# Mutating a nanobody against an EthD domain-containing protein

The target is an EthD domain-containing protein: MPANATVLYPAEADATFDMSYYLKTHMPLVSEKWGPYGLKDWKVVQFAAAPDGSKPYSVAALLTWDSVESIHKALNSEEAKIVLGDVQNFSNKGPLFLPGDIVGTS

The starting nanobody, numbered sequentially along its chain, is: EVQLVESGGGVVQPGRSLRLSCAASGFTISDYSMHWVRQAPGKGLEWIGNIFFDGTTDYNPSLKSLVTISRDDSTNTLYLQMNSLRAEDTAIYYCARLILFFFKGQPMVLELGYWGKGTLVTVSS

This is the structural model for those sequences.
Amino acid sequence: MPANATVLYPAEADATFDMSYYLKTHMPLVSEKWGPYGLKDWKVVQFAAAPDGSKPYSVAALLTWDSVESIHKALNSEEAKIVLGDVQNFSNKGPLFLPGDIVGTS
Amino acid sequence: EVQLVESGGGVVQPGRSLRLSCAASGFTISDYSMHWVRQAPGKGLEWIGNIFFDGTTDYNPSLKSLVTISRDDSTNTLYLQMNSLRAEDTAIYYCARLILFFFKGQPMVLELGYWGKGTLVTVSS
């Protein structure tokens, strides 16, 4: 069953995020290292504030995978050291990682 | 239920070797990245190393020459071999199933992990 991983970065007052590095360096690295484990594509969302002015997260990555097992293998791989170790080069905060099955599409 | 049980600790003389075991139940150990972590008296947690699902290992550079991590898939058991033990190696040793990454030299956990209760190693004359 196809799966999605949503990766969220917080929008705290002291949070920083280098979008240019993320798009030009980090996400290509993710594709290179985790493509063999079943990563199919990614989208990056830069959040706007909600209508009430709140913004709990600033950035999401939406990662499409072959399955939840594919995500699990990627996270438990040696390549995960490289991918996750790169976070410090674009963010001063750790991400929230939300994997799950894709149970419907248009 | 996921459970991790460490054993093999005790009192050992400086310069000797010791092998710690971690028996895993409720999951297949070879499907996960498995870690050894220690805590010396009055100190914070220190990451020792891990073994990835494919059997590749990674170690704390300061400990690399002194330790070896292995596993036995048939018994679902993780091992830590420690050589040339010193008084500073006195600590509680934990095995853990977790996803770890380093941020500015500090270990950070991506997922909530499962930890054993630890086994005490005392290196003493």
């Amino acid at each position: 069953m196809p799966a999605n991983a949503t990766v969220l970065y917080p929008a705290e007052a002291d949070a920083t995020f280098d979008m240019s590095y993320y798009l030009k360096t980090h996400m290509p690295l993710v594709s290179e290292k985790w493509g063999p484990y079943g990563l199919k594509d990614w989208k990056v969302v830069q959040f706007a504030a909600a209508p009430d002015g709140s913004k709990p997260y600033s950035v999401a990555a939406l990662l499409t995978w072959d399955s939840v097992e594919s995500i699990h293998k990627a996270l438990n791989s040696e390549e995960a050291k490289i991918v996750l170790g790169d976070v410090q080069n674009f963010s001063n905060k750790g991400p929230l990682f939300l994997p799950g099955d894709i149970v419907g599409t248009s | 239920e996921v459970q991790l049980v460490e054993s093999g600790g005790g009192v050992v003389q400086p310069g000797r070797s010791l092998r710690l075991s971690c028996a895993a139940s409720g999951f297949t150990i070879s499907d996960y990245s498995m870690h050894w972590v220690r805590q010396a008296p009055g100190k914070g947690l220190e990451w020792i190393g891990n073994i990835f699902f494919d059997g590749t290992t990674d170690y704390n550079p300061s400990l690399k020459s002194l330790v070896t991590i292995s596993r036995d898939d048939s018994t679902n058991t993780l091992y830590l071999q420690m050589n040339s033990l010193r008084a500073e190696d006195t600590a509680i040793y934990y095995c853990a199933r977790l996803i770890l990454f380093f941020f500015k030299g500090q270990p950070m956990v991506l997922e909530l992990g499962y930890w054993g209760k630890g086994t005490l190693v005392t290196v003493s004359s």

All structures and effects on binding described here come from computation, not measurement.

## 1. F52L

The binder's Phe52, in CDR2, lies against Ser77 and Glu78 of the target. With F52L in place, predicted binding is weaker than for the starting design. The mutant cannot be placed reliably on the target, so its contacts are unknown. Leucine keeps the hydrophobic character but lacks the broad, flat ring, which suggests that shape matters here. Phe52 stays.

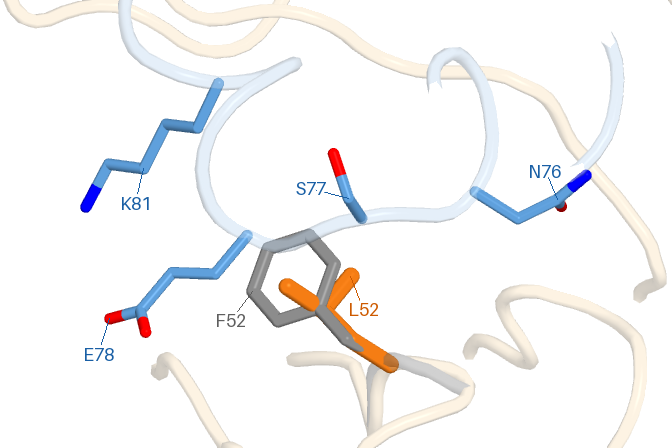
F52L laid onto the earlier design's pose, with the old side chain in gray, the new one in orange and target residues Asn76, Ser77, Glu78 and Lys81 in blue. Here and below, any dashes link polar atoms that lie close in one sampled model; only those that persist from model to model count as bonds in the text.

## 2. Y32Q

In CDR1, the binder's Tyr32 rests on target His72. Relative to the starting design, Y32Q is predicted to strongly disfavor complex formation. No dependable model of the complex emerges. Glutamine can form hydrogen bonds, but it may lack the reach and surface of tyrosine. The mutation is dropped.

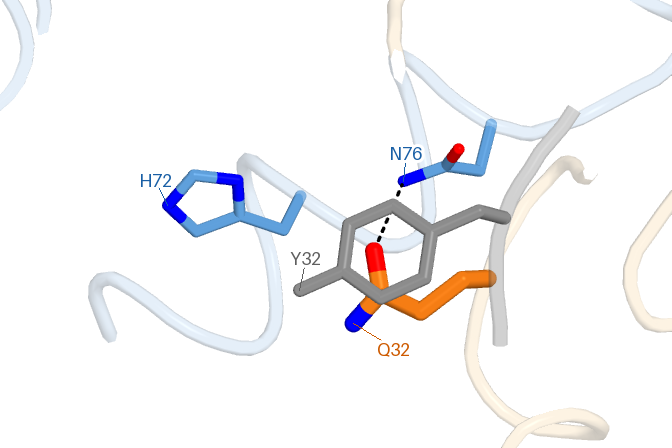
Y32Q beside target residues His72 and Asn76.

## 3. S33F

Ser33, also in CDR1, touches target Asn76 and hydrogen-bonds to it through the binder's backbone. For S33F, the predicted outcome is a large loss of affinity. The bound arrangement is uncertain, but a phenyl ring plausibly does not fit where the chains approach so closely. Ser33 is retained.

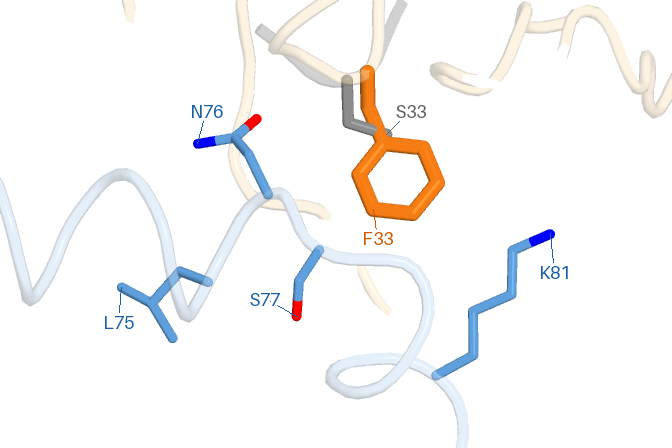
S33F with target residues Leu75, Asn76, Ser77 and Lys81.

## 4. F101Y

The binder's Phe101, in CDR3, makes a hydrophobic contact with target Leu84. F101Y within this loop is predicted to favor binding, and the mutant becomes the best design so far. Tyr101 still meets Leu84 and gains no new partner, so the contacts do not explain the improvement. Its hydroxyl may simply suit a ring edge exposed to water.

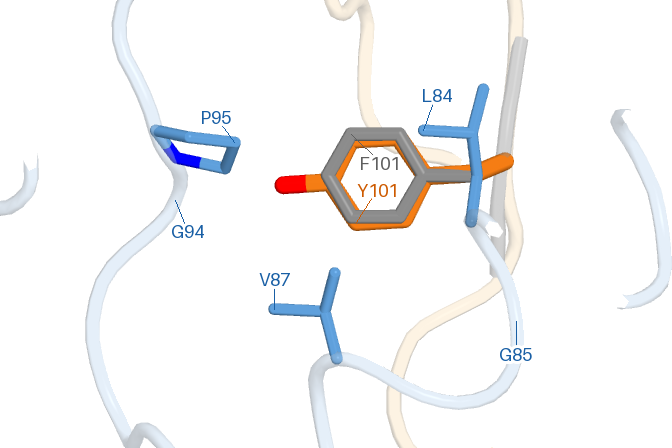
F101Y near target residues Leu84, Val87 and Pro95.

## 5. S33N

S33N puts a somewhat larger polar side chain in place of the binder's Ser33, which sits against target Asn76. The mutant's computed affinity is lower than that of the best design so far. Asn33 preserves the packing and the backbone hydrogen bond, leaving no obvious cause. Together with S33F, the result suggests a preference for a small residue, and serine stays.

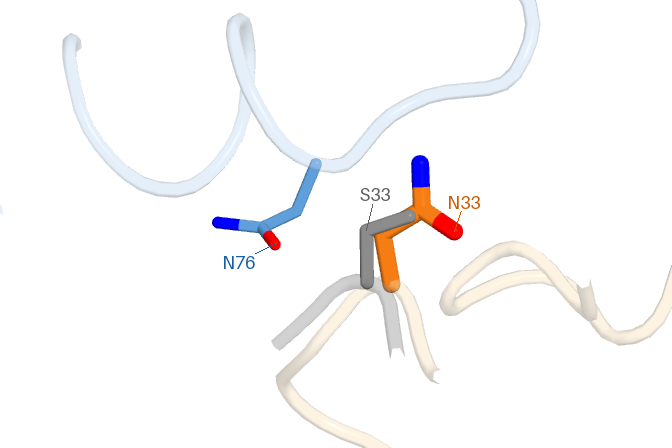
S33N next to target Asn76.

## 6. Y101L

Y101L exchanges the binder's aromatic ring on target Leu84 for a branched aliphatic group. In short, worse binding is expected, and Tyr101 is kept.

Leu101 touches target Leu84, Val87 and Pro95, while the binder's Phe103 gains target Lys93. These added contacts do not account for the loss. The site may prefer tyrosine's shape and polar tip; touching more residues need not mean fitting them better.

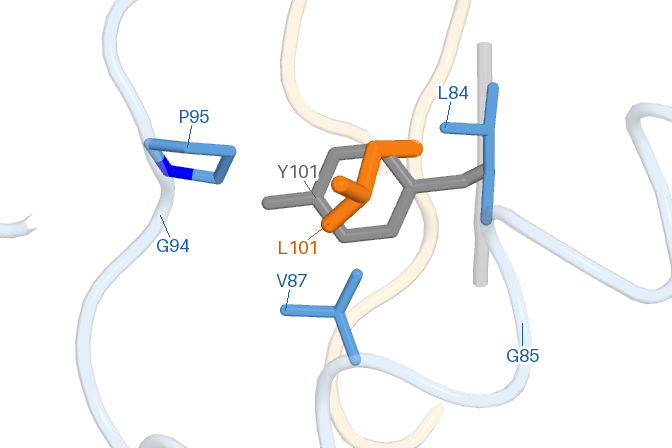
Y101L among target residues Leu84, Val87 and Pro95.

## 7. F52R

The binder's Phe52 covers target Ser77 and Glu78, and F52R introduces a positive charge near that glutamate. With this mutation in place, modelled binding is far weaker than for the best design so far. The mutant has no trustworthy bound structure. A flexible, strongly hydrated arginine probably cannot reproduce the ring's packing, even with an opposite charge nearby. The mutation is discarded.

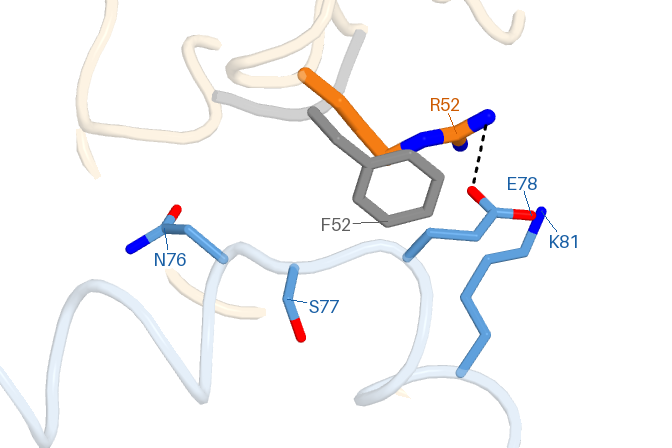
F52R with target residues Ser77, Glu78 and Lys81.

## 8. I99V and F103L

This mutant shrinks two CDR3 residues: Ile99, which touches target Leu75 and Asn76, and Phe103, which spans target Val87, Gln88, Ser91 and Asn92. Relative to the best design so far, I99V with F103L is predicted to disfavor complex formation, and the pair is set aside.

Val99 holds only Leu75. Leu103 gives up Val87 and Ser91 but reaches target Lys93, and the binder's Tyr101 adds target Gly94 and Pro95. Reduced hydrophobic bulk may be responsible, although the cost cannot be assigned to either mutation.

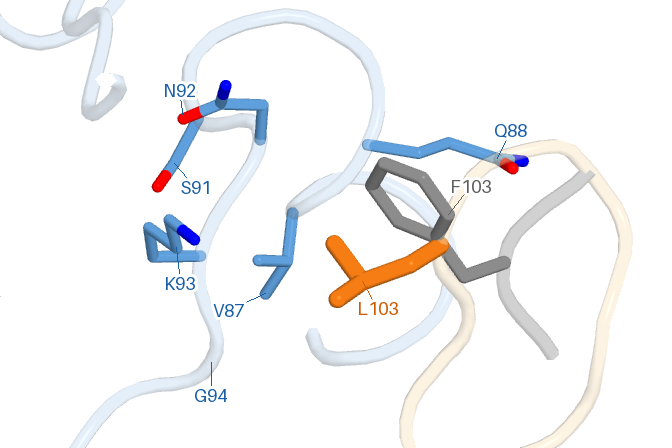
F103L, from the I99V and F103L mutant, with target residues Val87, Gln88, Ser91, Asn92 and Lys93.

## 9. F53I

In CDR2, Phe53 contacts target Tyr37, Asn76 and Ser77, and its backbone hydrogen-bonds to that of Asn76. For F53I, the prediction is essentially no change in affinity, so the mutation is not carried forward.

Ile53 lies against target Lys73 and Asn76 without the backbone bond, and the binder's Tyr32 loses a contact with Asn76. Tolerance of this rearrangement suggests that the ring at position 53 is dispensable.

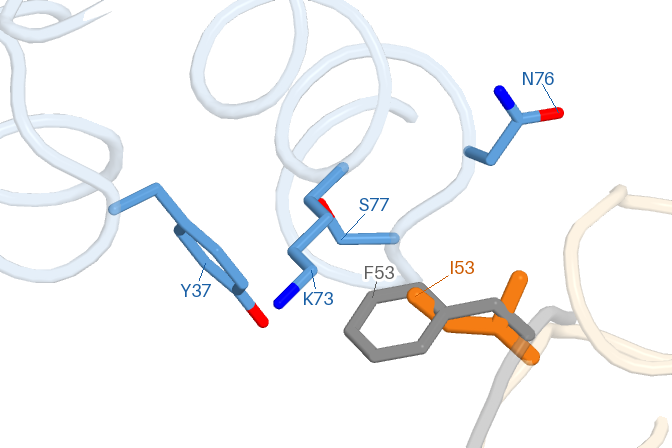
F53I among target residues Tyr37, Lys73, Asn76 and Ser77.

## 10. F53N

F53N replaces the same ring, which lies against target Tyr37, Asn76 and Ser77, with a small neutral amide. This mutation within CDR2 favors binding in the prediction, and it joins F101Y in the best design so far.

Asn53 keeps the packing and backbone bond with Asn76 and adds a hydrogen bond to the backbone of target Lys73. The binder's neighboring Phe52 also reaches target Lys81. An amide can donate a hydrogen bond to an exposed helix carbonyl, as a phenyl ring cannot, which probably contributes to the gain.

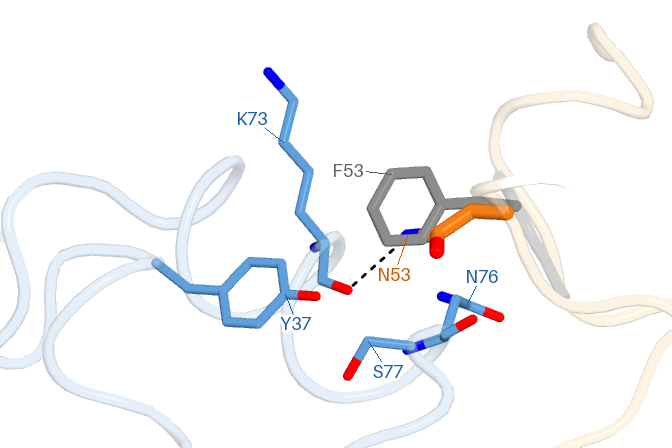
F53N among target residues Tyr37, Lys73, Asn76 and Ser77.

## 11. N53D and Y101F

N53D turns the binder's amide, bonded to the backbone of target Lys73, into a carboxylate, while Y101F removes the hydroxyl from the ring on target Leu84. The mutant's computed affinity is far lower than that of the best design so far, and neither mutation is kept.

Asp53 retains only the backbone bond with target Asn76. Phe101 touches Leu84 and target Pro95, and the binder's Phe103 gains target Lys93. Aspartate's side chain cannot donate the bond to Lys73 and may be repelled by target Glu78. However, Y101F also undoes an earlier improvement, so both mutations may contribute.

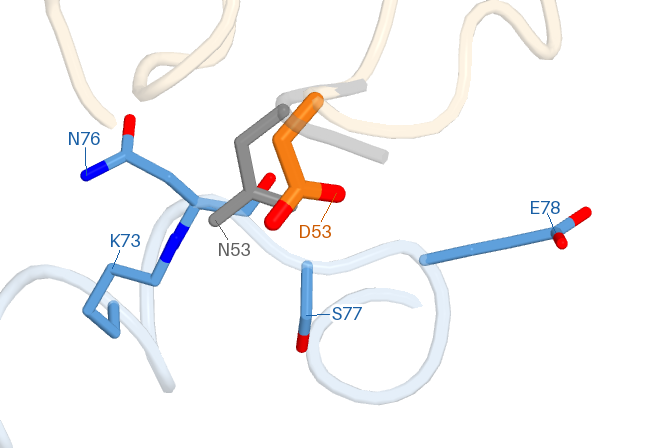
N53D with target residues Lys73, Asn76, Ser77 and Glu78.

## 12. Y32I

The binder's Tyr32 now hydrogen-bonds to target His72 and lies against both His72 and Asn76. The short version for Y32I is that much worse binding is expected. Ile32 only grazes Asn76, and the binder's Ile99 loses its own contact with that residue. A short, β-branched side chain seems unable to span the gap to this helix. Tyr32 remains.

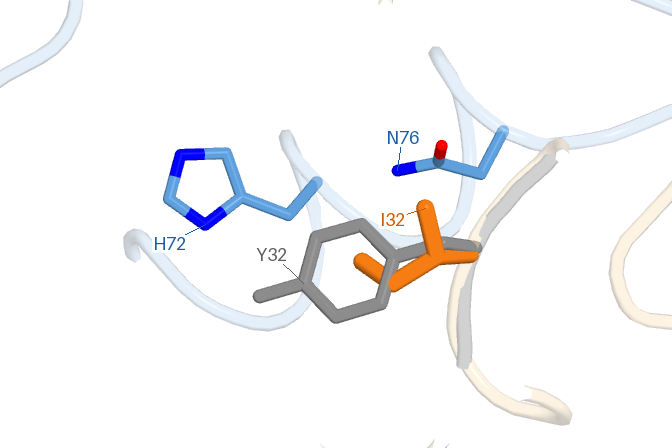
Y32I beside target residues His72 and Asn76.

## 13. D58E

Asp58, in CDR2, sits against target Lys81 and forms a salt bridge with it. With D58E in place, predicted binding is weaker than for the best design so far. Glu58 maintains the same interactions, so the contacts offer no explanation. Its additional methylene group may make the side chain more costly to hold in position. Asp58 is retained.

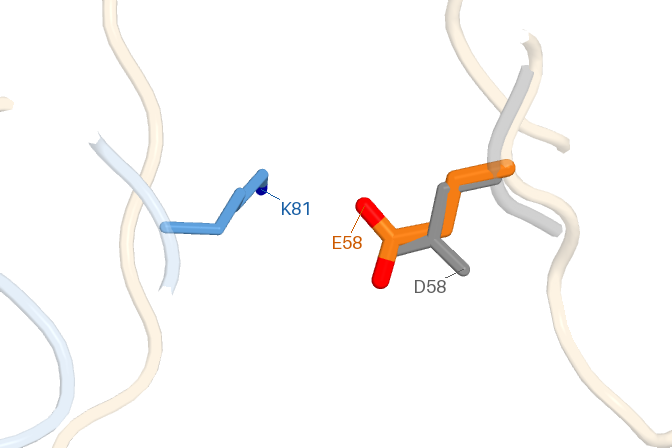
D58E next to target Lys81.

## 14. Y32R

Y32R substitutes a long, positively charged side chain for the binder's tyrosine on target His72 and Asn76. Relative to the best design so far, it leaves predicted complex formation roughly unaffected, and it is not adopted.

Arg32 loses His72 but stays against Asn76. Like tyrosine, arginine carries a flat group far from the backbone, whereas glutamine and isoleucine are shorter. Reaching across Asn76 therefore appears more important than bonding to His72.

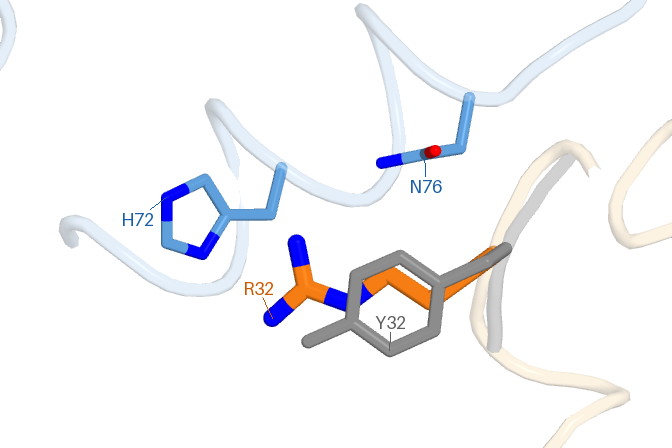
Y32R beside target residues His72 and Asn76.

## 15. F52L

F52L is now made in a binder carrying Asn53 and Tyr101, where Phe52 contacts target Ser77, Glu78 and Lys81. The predicted outcome is a large loss of affinity, so Phe52 stays.

Leu52 touches only Glu78, and the binder's Asn53 loses its backbone bond with target Asn76. The ring probably both covers the target surface and steadies the adjacent backbone, which could explain why removing it affects a neighbor.

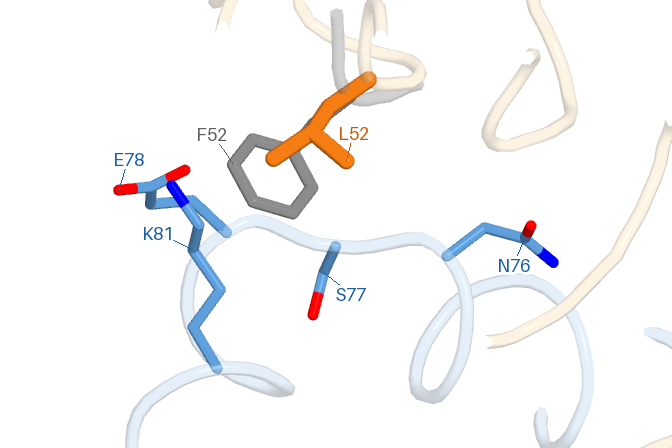
F52L with target residues Asn76, Ser77, Glu78 and Lys81.

## 16. N53G

N53G removes the binder side chain that touches target Asn76 and bonds to the backbone of target Lys73. This mutation within CDR2 is predicted to disfavor binding, and it is dropped.

Gly53 keeps only the backbone bond with Asn76, and the binder's Phe52 no longer reaches target Lys81. The advantage of asparagine thus seems to involve its own interactions, beyond the mere removal of a bulky ring.

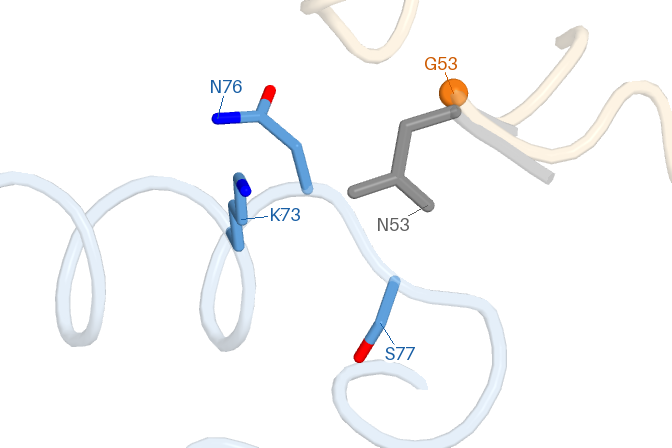
N53G near target residues Lys73, Asn76 and Ser77.

## 17. F103S

F103S places a small polar residue where the binder's Phe103 spreads over target Val87, Gln88, Ser91 and Asn92. Compared with that of the best design so far, the mutant's modelled affinity is lower. Ser103 makes only a glancing contact with Gln88, presumably because it is too short to cover this patch. The mutation is discarded.

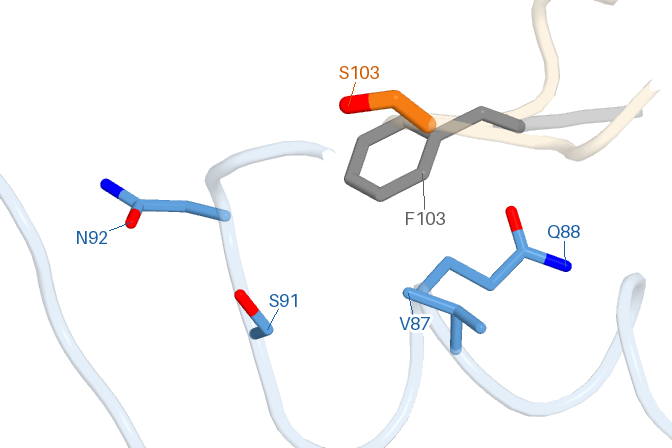
F103S with target residues Val87, Gln88, Ser91 and Asn92.

## 18. D54G and F103L

In CDR2, Asp54 holds a negative charge close to target Glu78, while in CDR3, Phe103 covers target Val87, Gln88, Ser91 and Asn92. In short, D54G with F103L is expected to bind better, and both mutations are carried forward.

Gly54 has no persistent contact with the target. Leu103 keeps Val87, Gln88 and Asn92 and trades Ser91 for target Lys93. Relief of charge repulsion is a plausible cause, particularly as the mutant pairing F103L with I99V fares worse. Neither mutation is tested alone, however, so the credit belongs to the pair.

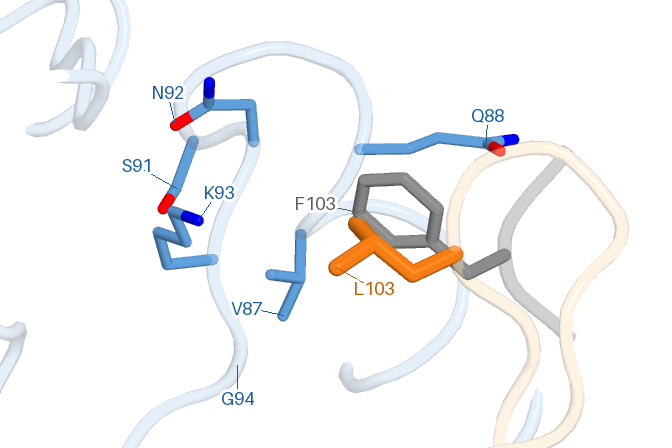
F103L, from the D54G and F103L mutant, with target residues Val87, Gln88, Ser91, Asn92 and Lys93.

## The resulting design

The best design overall carries F53N, D54G, F101Y and F103L. It is predicted to bind far better than the starting nanobody, and its interface is modelled with confidence.

Its sequence is: EVQLVESGGGVVQPGRSLRLSCAASGFTISDYSMHWVRQAPGKGLEWIGNIFNGGTTDYNPSLKSLVTISRDDSTNTLYLQMNSLRAEDTAIYYCARLILYFLKGQPMVLELGYWGKGTLVTVSS

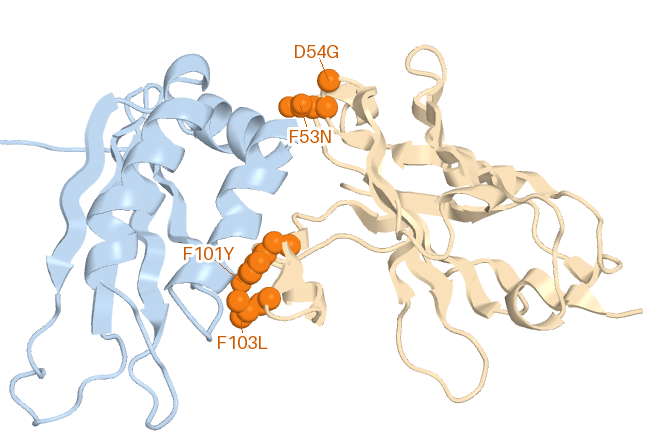
The whole final complex, with the target in pale blue, the binder in pale orange and the side chains that differ from the start as orange spheres.

## What this target wants from a binder

Around target Asn76, the predictions favor a close fit supported by backbone hydrogen bonds. Binder position 32 does best with a long side chain ending in a flat group, tyrosine or arginine, and position 33 with a small serine. At position 53, the preferred residue is asparagine, whose amide can bond to the backbone of target Lys73.

Near target Glu78 and Lys81, the predictions favor phenylalanine at binder position 52 and aspartate as the salt-bridge partner at 58. An uncharged residue at 54 may also help, although the evidence comes from a double mutant.

CDR3 supplies largely hydrophobic packing. Tyrosine is the favored residue at 101, against target Leu84, while phenylalanine or leucine at 103 covers the patch around target Gln88 and Asn92. In the final model, the binder's Ile99 meets target Leu75 and Asn76, and its Leu110 meets target Leu84 and Phe97. Its Thr56 and the backbone of its Lys104 hydrogen-bond to target Glu78 and Gln88, respectively. The individual importance of these last four binder residues is untested.

The predictions argue against shortening the side chain at binder position 32, enlarging 33, replacing the ring at 52 or 101, lengthening 58, or reducing 53 to glycine or 103 to serine. More tentatively, they favor keeping negative charge away from positions 53 and 54, near the target's Glu78.